Side-chain substitutions in a nanobody against a phage protein

The target is a phage protein, with this sequence: MFDKATRLKLRFNSNKGQLSVEQVWDLSLTALNEMAKGLSRELKAATVDDEDFIGNNTSVDTQLLQLRFDIVKSIINTKLKERDDSLSAAEKREHNQAILELIKKKQQEELAGKSVEELQALLK

The starting nanobody, numbered sequentially along its chain, is: QLQLVESGGGLVQAGGSMRLSCAASRNIKYYIMGWHRQAPGKQRELVAKIDGGDTDYADSVKGRFTISRDNTKNTVYLQMNSLKVEDTAVYYCAASLFKSPNTYWGQGTQVTVSS

Here is the predicted structure of the unmutated complex.
């Protein structure tokens, strides 16, 4: 995967220009996540085009796009593992509790967005 | 709990410089660190943040303020140059993990810029 990227001199689009793989490793998790989301959108569009002659990418270009996405995901996962290995049990618990509270809030907002009729349908 | 303690605030003449420090009680290597400020009668606003090697600044301070970090000292700095009266505020250090809703805040340090 990474050996193929270096042999091809693969580049990654960013708001600061075209990045090498080494430069992608230096990105923050926030920047890497945005890059991965962009690549995911491009890959989904290219996959549709492969089944339809109205498209903007060839099968080779789709393979390179997939390689970029896999590399970025691999870097994210490695950096997340490094972070998680360095966090204490208390820090992990604090993080998880915060996520659980957000989930509860979103569930309550979904219920609050229902009409009176929809809420009445939930009564037992 | 991650604790953050700001220092370095005080009174400074317009055009002067000041350096704020934020000492953290834990390793901050994997935290997104930031400085926010709140002027009287205004909402708290982001001034600068540092996330790994990436820095970002509010337009009002771009070119004048520099955020930096020393992970070996668990400390974040805000170097403030060319200070203006409009920079008068309480400055808060903030920390969060990527994709965590928790933000840890310091107590704040007053910065007053006199003309």
């Amino acid at each position: 995967m990474f050996d193929k990227a270096t042999r091809l001199k693969l580049r990654f689009n960013s708001n600061k220009g075209q990045l090498s793989v080494e430069q992608v490793w230096d990105l923050s998790l926030t920047a890497l996540n945005e890059m991965a989301k962009g690549l995911s959108r491009e890959l989904k569009a290219a996959t549709v085009d492969d089944e339809d002659f109205i498209g903007n990418n060839t099968s080779v270009d789709t393979q390179l796009l997939q390689l970029r996405f896999d590399i970025v995901k691999s870097i994210i996962n490695t950096k997340l593992k490094e972070r998680d290995d360095s966090l204490s049990a208390a820090e992990k618990r604090e993080h998880n509790q915060a996520i659980l509270e957000l989930i509860k809030k979103k569930q309550q907002e979904e219920l609050a967005g229902k009409s009176v009729e929809e809420l009445q349908a939930l009564l037992k | 709990q991650l604790q953050l303690v700001e220092s370095g605030g005080g009174l400074v003449q317009a055009g002067g410089s000041m350096r704020l420090s934020c000492a953290a009680s834990r390793n901050i290597k994997y935290y997104i660190m930031g400085w926010h400020r709140q002027a009287p009668g205004k909402q708290r606003e982001l001034v600068a943040k540092i996330d790994g090697g990436d820095t970002d600044y509010a337009d009002s301070v771009k070119g004048r303020f520099t955020i930096s970090r020393d992970n070996t000292k668990n400390t974040v700095y805000l170097q403030m140059n060319s200070l203006k009266v409009e920079d008068t505020a309480v400055y808060y250090c903030a920390a969060s993990l990527f994709k965590s809703p928790n933000t840890y805040w310091g107590q704040g340090t007053q910065v007053t810029v006199s003309s």

All structures and effects on binding described here are computed predictions, not measurements.

The R26T variant, altered in CDR1, is predicted to bind the target about as well as the starting nanobody. Arg26 rests against target Glu91 and forms salt bridges with it and Glu94, whereas threonine only grazes Glu91. These charge pairs apparently add little net benefit, and the starting sequence remains the current lead.

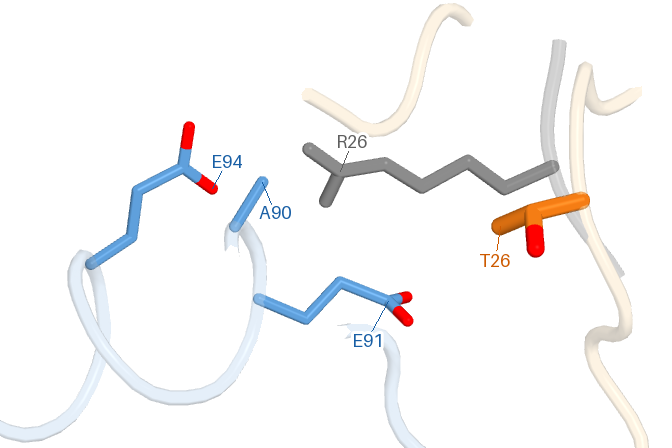
R26T near target Ala90, Glu91 and Glu94, with the old side chain in gray, the new one in orange and target residues in blue. Here and below, any dashes link polar atoms that lie close in one sampled model; the text goes by what most predictions agree on, which may be fewer bonds.

In this binder, G52Q in CDR2 boosts predicted binding. Glycine makes no lasting contact, but glutamine lies against Ser28 in a target loop. The neighbouring binder residue, Asp51, also gains packing against target Thr30 and a hydrogen bond to its backbone, so the benefit may come from both added surface and a better seated CDR2. This design becomes the current lead.

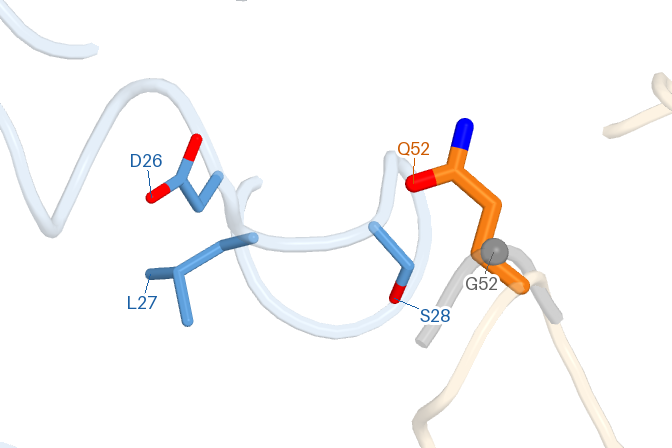
G52Q beside target Asp26, Leu27 and Ser28.

Should G53D in CDR2 and T103I in CDR3 be adopted together, the target is expected to be held more tightly. Neither position has a steady target contact before or after. Elsewhere, binder Gln52 gains a hydrogen bond to the target's Asp26 backbone, binder Tyr30 gains one to target Ser86, and binder Leu97 meets target Arg83, while binder Asp54 loses its packing against target Ser28. The effect seems indirect and cannot be assigned to either substitution. Both are carried forward.

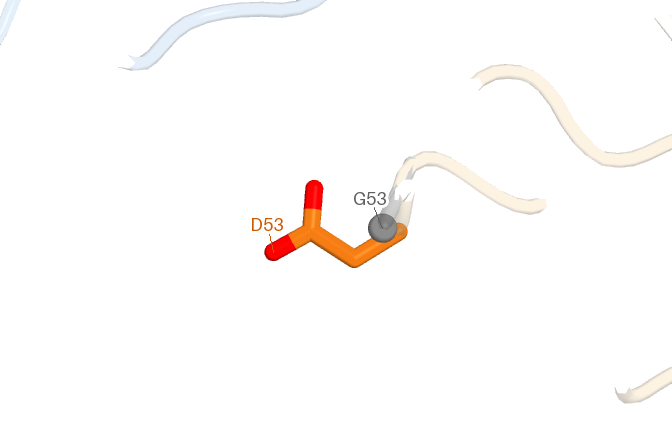
G53D, with no target residue close enough to be drawn.

For the Y104H variant, the computed affinity holds steady. Tyr104 in CDR3 hydrogen-bonds to target Glu94, which the shorter histidine hardly reaches, and binder Leu97 shifts its packing from target Arg83 to His95. The tyrosine's bond looks dispensable, but the current lead stays as it is.

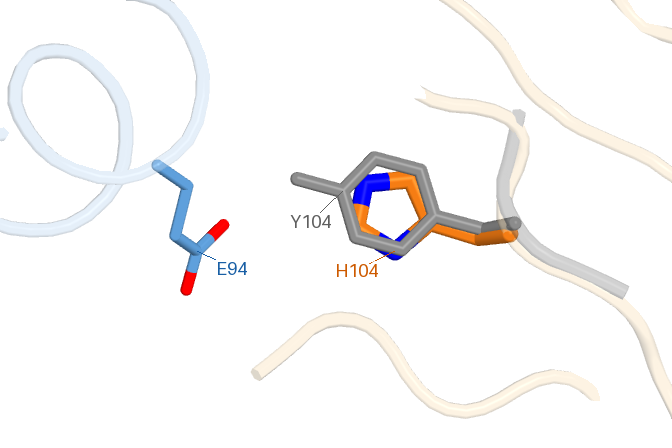
Y104H next to target Glu94.

Carrying D51E in CDR2, the binder forms a modelled interaction that roughly matches that of the current lead. Like aspartate, glutamate sits against target Ser28 and Thr30 and hydrogen-bonds to both the side chain and backbone of Thr30. Keeping the carboxylate seems sufficient, even though binder Tyr30 loses its bond to target Ser86 and binder Leu97 leaves target Arg83. Asp51 is retained.

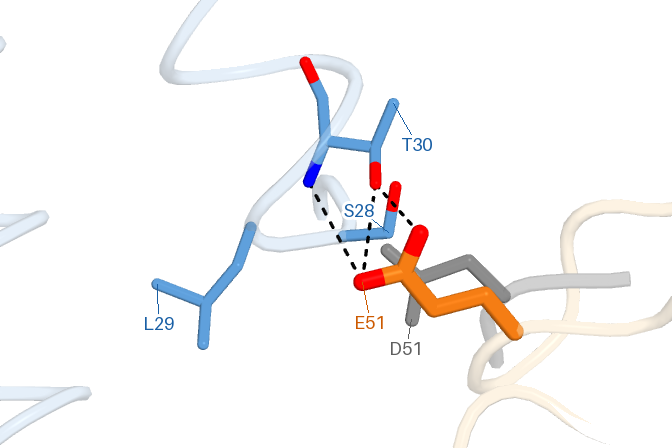
D51E with target Ser28, Leu29 and Thr30.

The S100T variant is predicted to bind about as well as the current lead. Ser100 in CDR3 hydrogen-bonds to target His95, while threonine finds no stable partner. Binder Arg26 and Tyr31 also lose their packing and hydrogen bond, respectively, with target Glu91, and binder Tyr30 loses its bond to target Ser86. The contacts do not explain why these losses cost so little. The substitution is not kept.

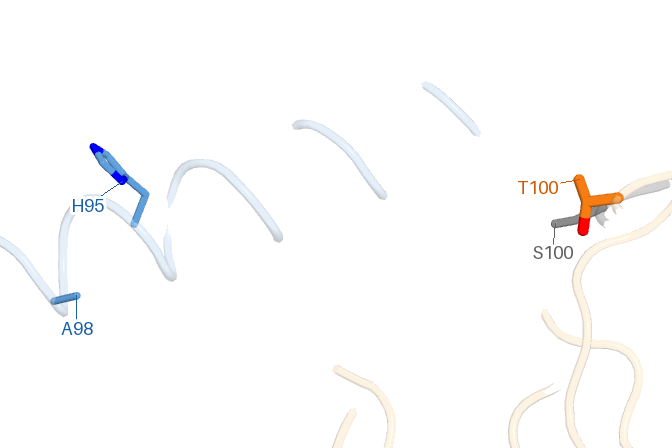
S100T near target His95 and Ala98.

In this binder, Q52S sharply reduces predicted binding. Serine still touches target Ser28 but lacks glutamine's hydrogen bond to the Asp26 backbone, probably because it is too short. In CDR3, Pro101 and Asn102 come away from target Ile99 and Ala98, respectively, and binder Tyr30 loses its bond to target Ser86. Glutamine may therefore help position the binder as a whole, and it stays.

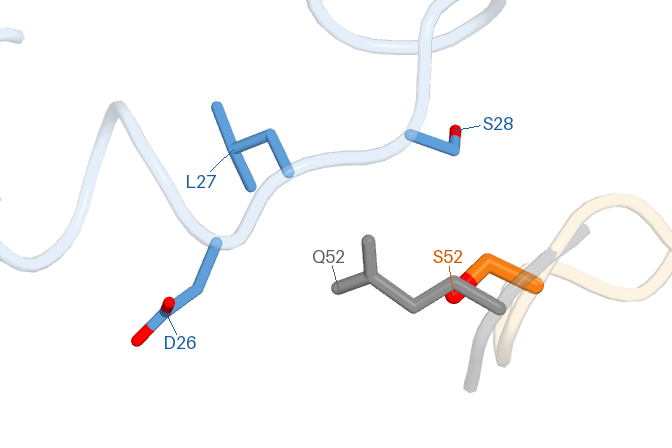
Q52S beside target Asp26, Leu27 and Ser28.

With N102L adopted in CDR3, the target is expected to be held more tightly. In the current lead, Asn102 contacts only target Ala98, while leucine covers both Ala98 and Glu94, one helical turn apart. A nonpolar side chain plausibly suits the alanine methyl group and the hydrocarbon stem of the glutamate. Although binder Tyr30 loses its bond to target Ser86, this design becomes the current lead.

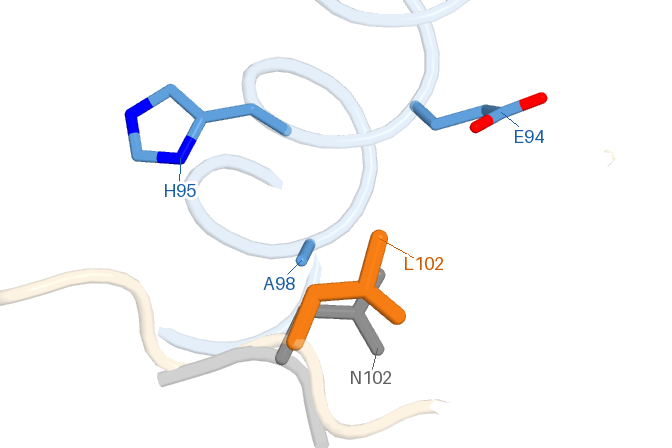
N102L with target Glu94, His95 and Ala98.

For the D51M variant, the computed affinity declines steeply. Asp51 hydrogen-bonds to the side chain and backbone of target Thr30, a role for which methionine is poorly equipped. The variant cannot be placed reliably on the target, so its contacts are unknown and the loss of those bonds is only a likely cause. The current lead keeps Asp51.

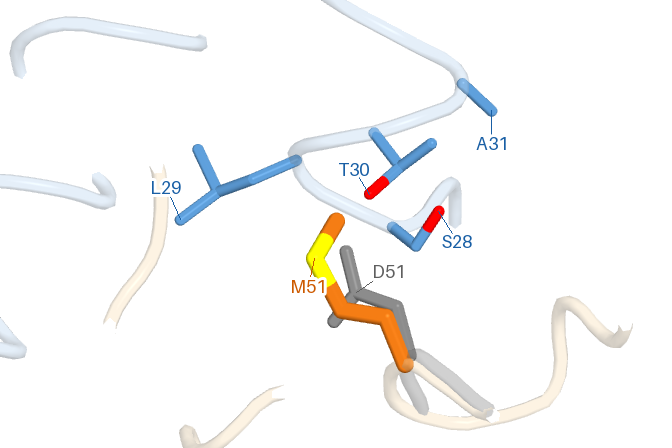
D51M, laid onto the earlier design's pose, near target Ser28, Leu29, Thr30 and Ala31.

Carrying F98L in CDR3, the binder forms a modelled interaction weaker than that of the current lead. Phe98 lies across target Leu29, Thr30 and Asn33. Leucine keeps the backbone hydrogen bond to target Arg83 but no longer covers Thr30, suggesting that this patch favors the broader ring. Meanwhile, binder Arg26 switches its salt bridge from target Glu94 to Glu91, binder Gln1 loses its backbone bond to Glu94, and binder Leu102 picks up target His95. Phe98 stays.

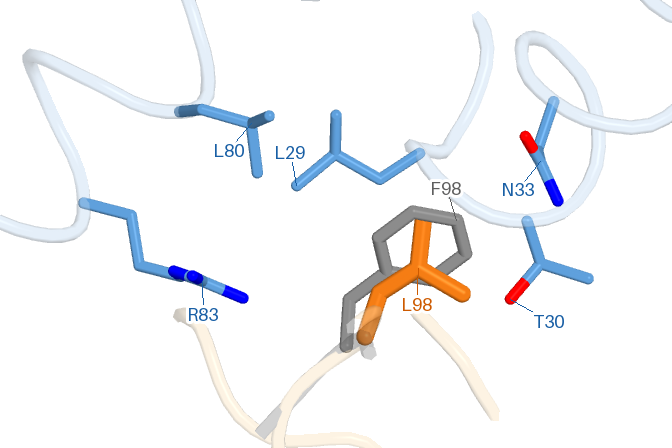
F98L among target Leu29, Thr30, Asn33, Leu80 and Arg83.

The Y30Q variant and the current lead are predicted to bind about equally. Tyr30 in CDR1 leans on target Arg83 and Ser86, and glutamine keeps only the Arg83 contact. Neither the aromatic ring nor its contact with Ser86 appears essential. The current lead is unchanged.

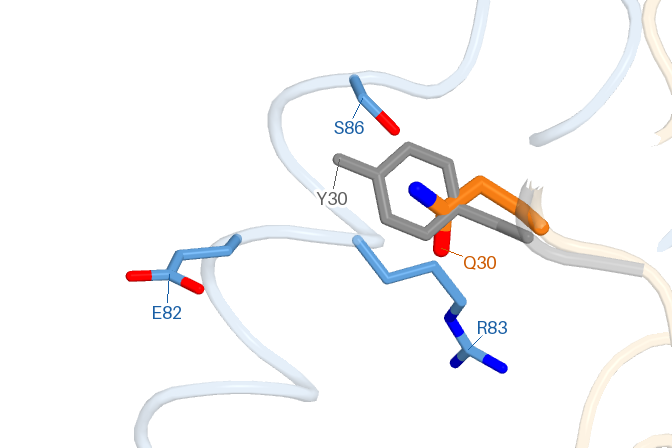
Y30Q near target Glu82, Arg83 and Ser86.

In this binder, Y31K in CDR1 combined with Q52L in CDR2 greatly reduces predicted binding. Lysine replaces the tyrosine's hydrogen bond to target Glu91 with a salt bridge. Leucine gives up glutamine's contacts with the target's Asp26 backbone and Ser28, and merely brushes Asp26, Leu27 and Lys79. Binder Asp51 also loses its packing against target Thr30. New packing of binder Tyr30 against target Glu82 and a salt bridge from binder Asp54 to target Lys16 do not compensate. Losing Gln52 is a plausible cause, given Q52S, but the two substitutions are not separated here. Neither is kept.

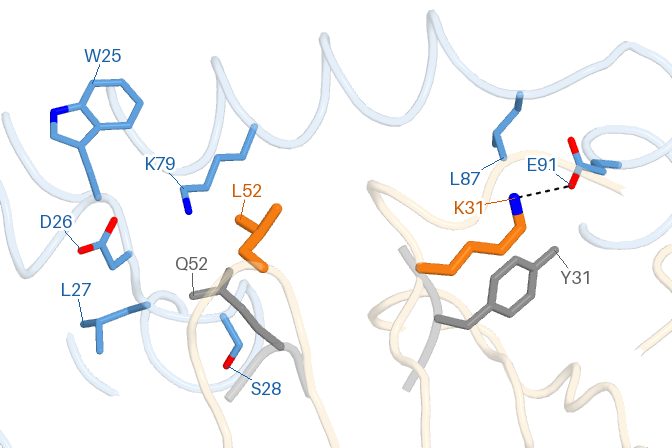
Y31K and Q52L with target residues including Asp26, Leu27, Ser28, Lys79 and Glu91.

Should D54Q be adopted in CDR2, the target is expected to be held about equally tightly. Glutamine preserves the aspartate's hydrogen bond to target Ser28, adds packing against target Thr30 and Ala31, and bonds to the Ala31 backbone. The extra contacts bring no clear gain, perhaps because ordering a longer side chain has its own cost. Asp54 remains.

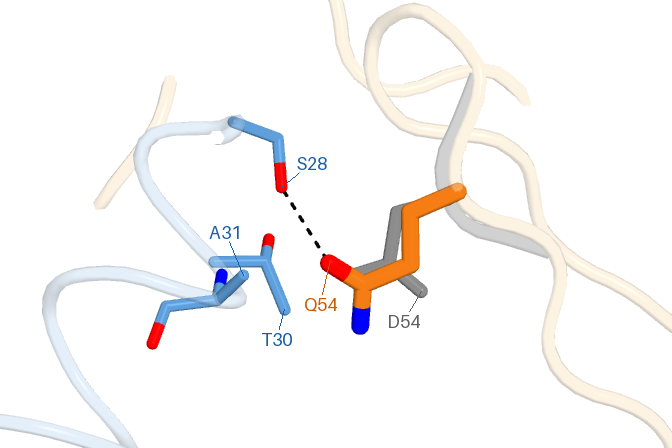
D54Q beside target Ser28, Thr30 and Ala31.

For D51E, now made in the lead that carries Leu102, the computed affinity holds steady. Glutamate reproduces the aspartate's contacts with target Ser28 and Thr30 and adds a hydrogen bond to the Leu29 backbone. This site seems to accept a carboxylate at either length, and the current lead stands.

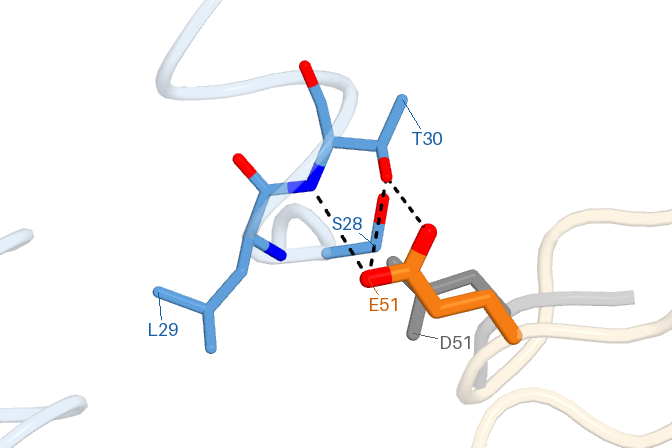
D51E in the Leu102 background, with target Ser28, Leu29 and Thr30.

Carrying D51T, the binder forms a modelled interaction far weaker than that of the current lead. Threonine makes only glancing contact with target Ser28 and Thr30, and the aspartate's hydrogen bonds disappear. Binder Gln52 also loses its hold on target Asp26 and Ser28. A short, branched side chain with a hydroxyl apparently cannot stand in for the carboxylate, and the substitution is dropped.

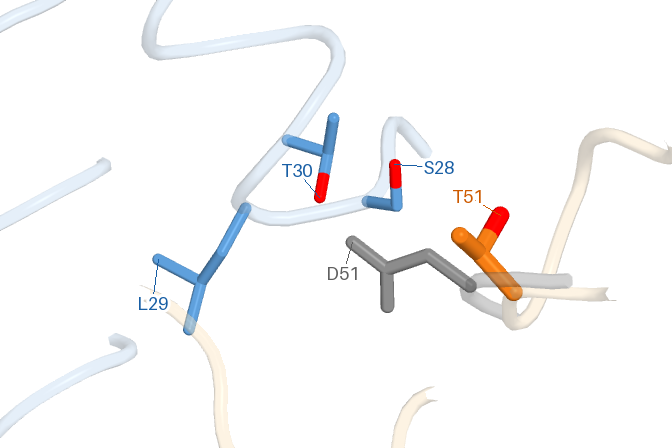
D51T near target Ser28, Leu29 and Thr30.

The L97F variant, altered in CDR3, is predicted to bind the target less well than the current lead. Leucine and phenylalanine both sit against target Arg83 and Leu87, and binder Gln1 gains packing against target Glu94. The contacts do not account for the decline, though the larger ring may fit less comfortably. Leu97 is retained.

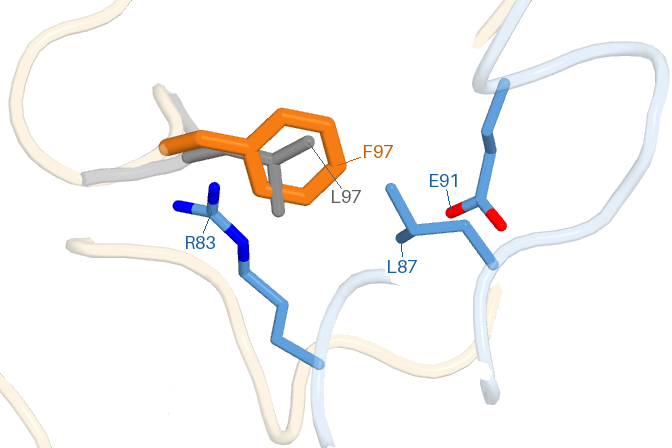
L97F with target Arg83, Leu87 and Glu91.

The best design overall carries G52Q, G53D, N102L and T103I. It is predicted to bind far better than the starting nanobody, with moderate confidence in the modelled interface. Its sequence is: QLQLVESGGGLVQAGGSMRLSCAASRNIKYYIMGWHRQAPGKQRELVAKIDQDDTDYADSVKGRFTISRDNTKNTVYLQMNSLKVEDTAVYYCAASLFKSPLIYWGQGTQVTVSS

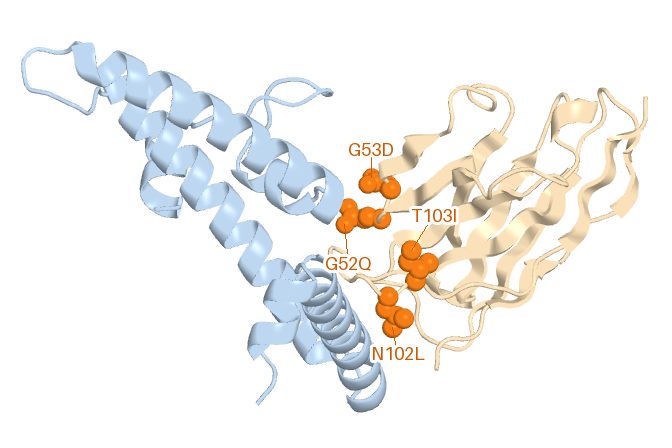
The whole final complex, with the target in pale blue, the binder in pale orange and the side chains that differ from the start as orange spheres.

The predictions favor a binder whose CDR2 makes a polar grip on the target from Asp26 to Thr30. Binder position 51 calls for a carboxylate, either aspartate or glutamate, that hydrogen-bonds to target Thr30. Position 52 does best with glutamine, which lies against target Ser28 and can reach the Asp26 backbone. Binder Asp53 and Ile103 help when introduced as a pair, without steady target contacts of their own.

In CDR3, the predictions favor nonpolar side chains of the appropriate shape: leucine at 97 against target Arg83 and Leu87, phenylalanine at 98 across target Leu29, Thr30 and Asn33, and leucine at 102 against target Glu94 and Ala98. Binder Pro101 contacts target Ala98, Ile99 and Leu102, but its importance is untested.

The binder changes to avoid are methionine or threonine at 51, serine at 52 and the Y31K and Q52L pair, followed by the less costly F98L and L97F. Binder positions 26, 30, 54, 100 and 104 each tolerate the one substitution tried, so a contact gained or lost there does not by itself signal a change in predicted binding.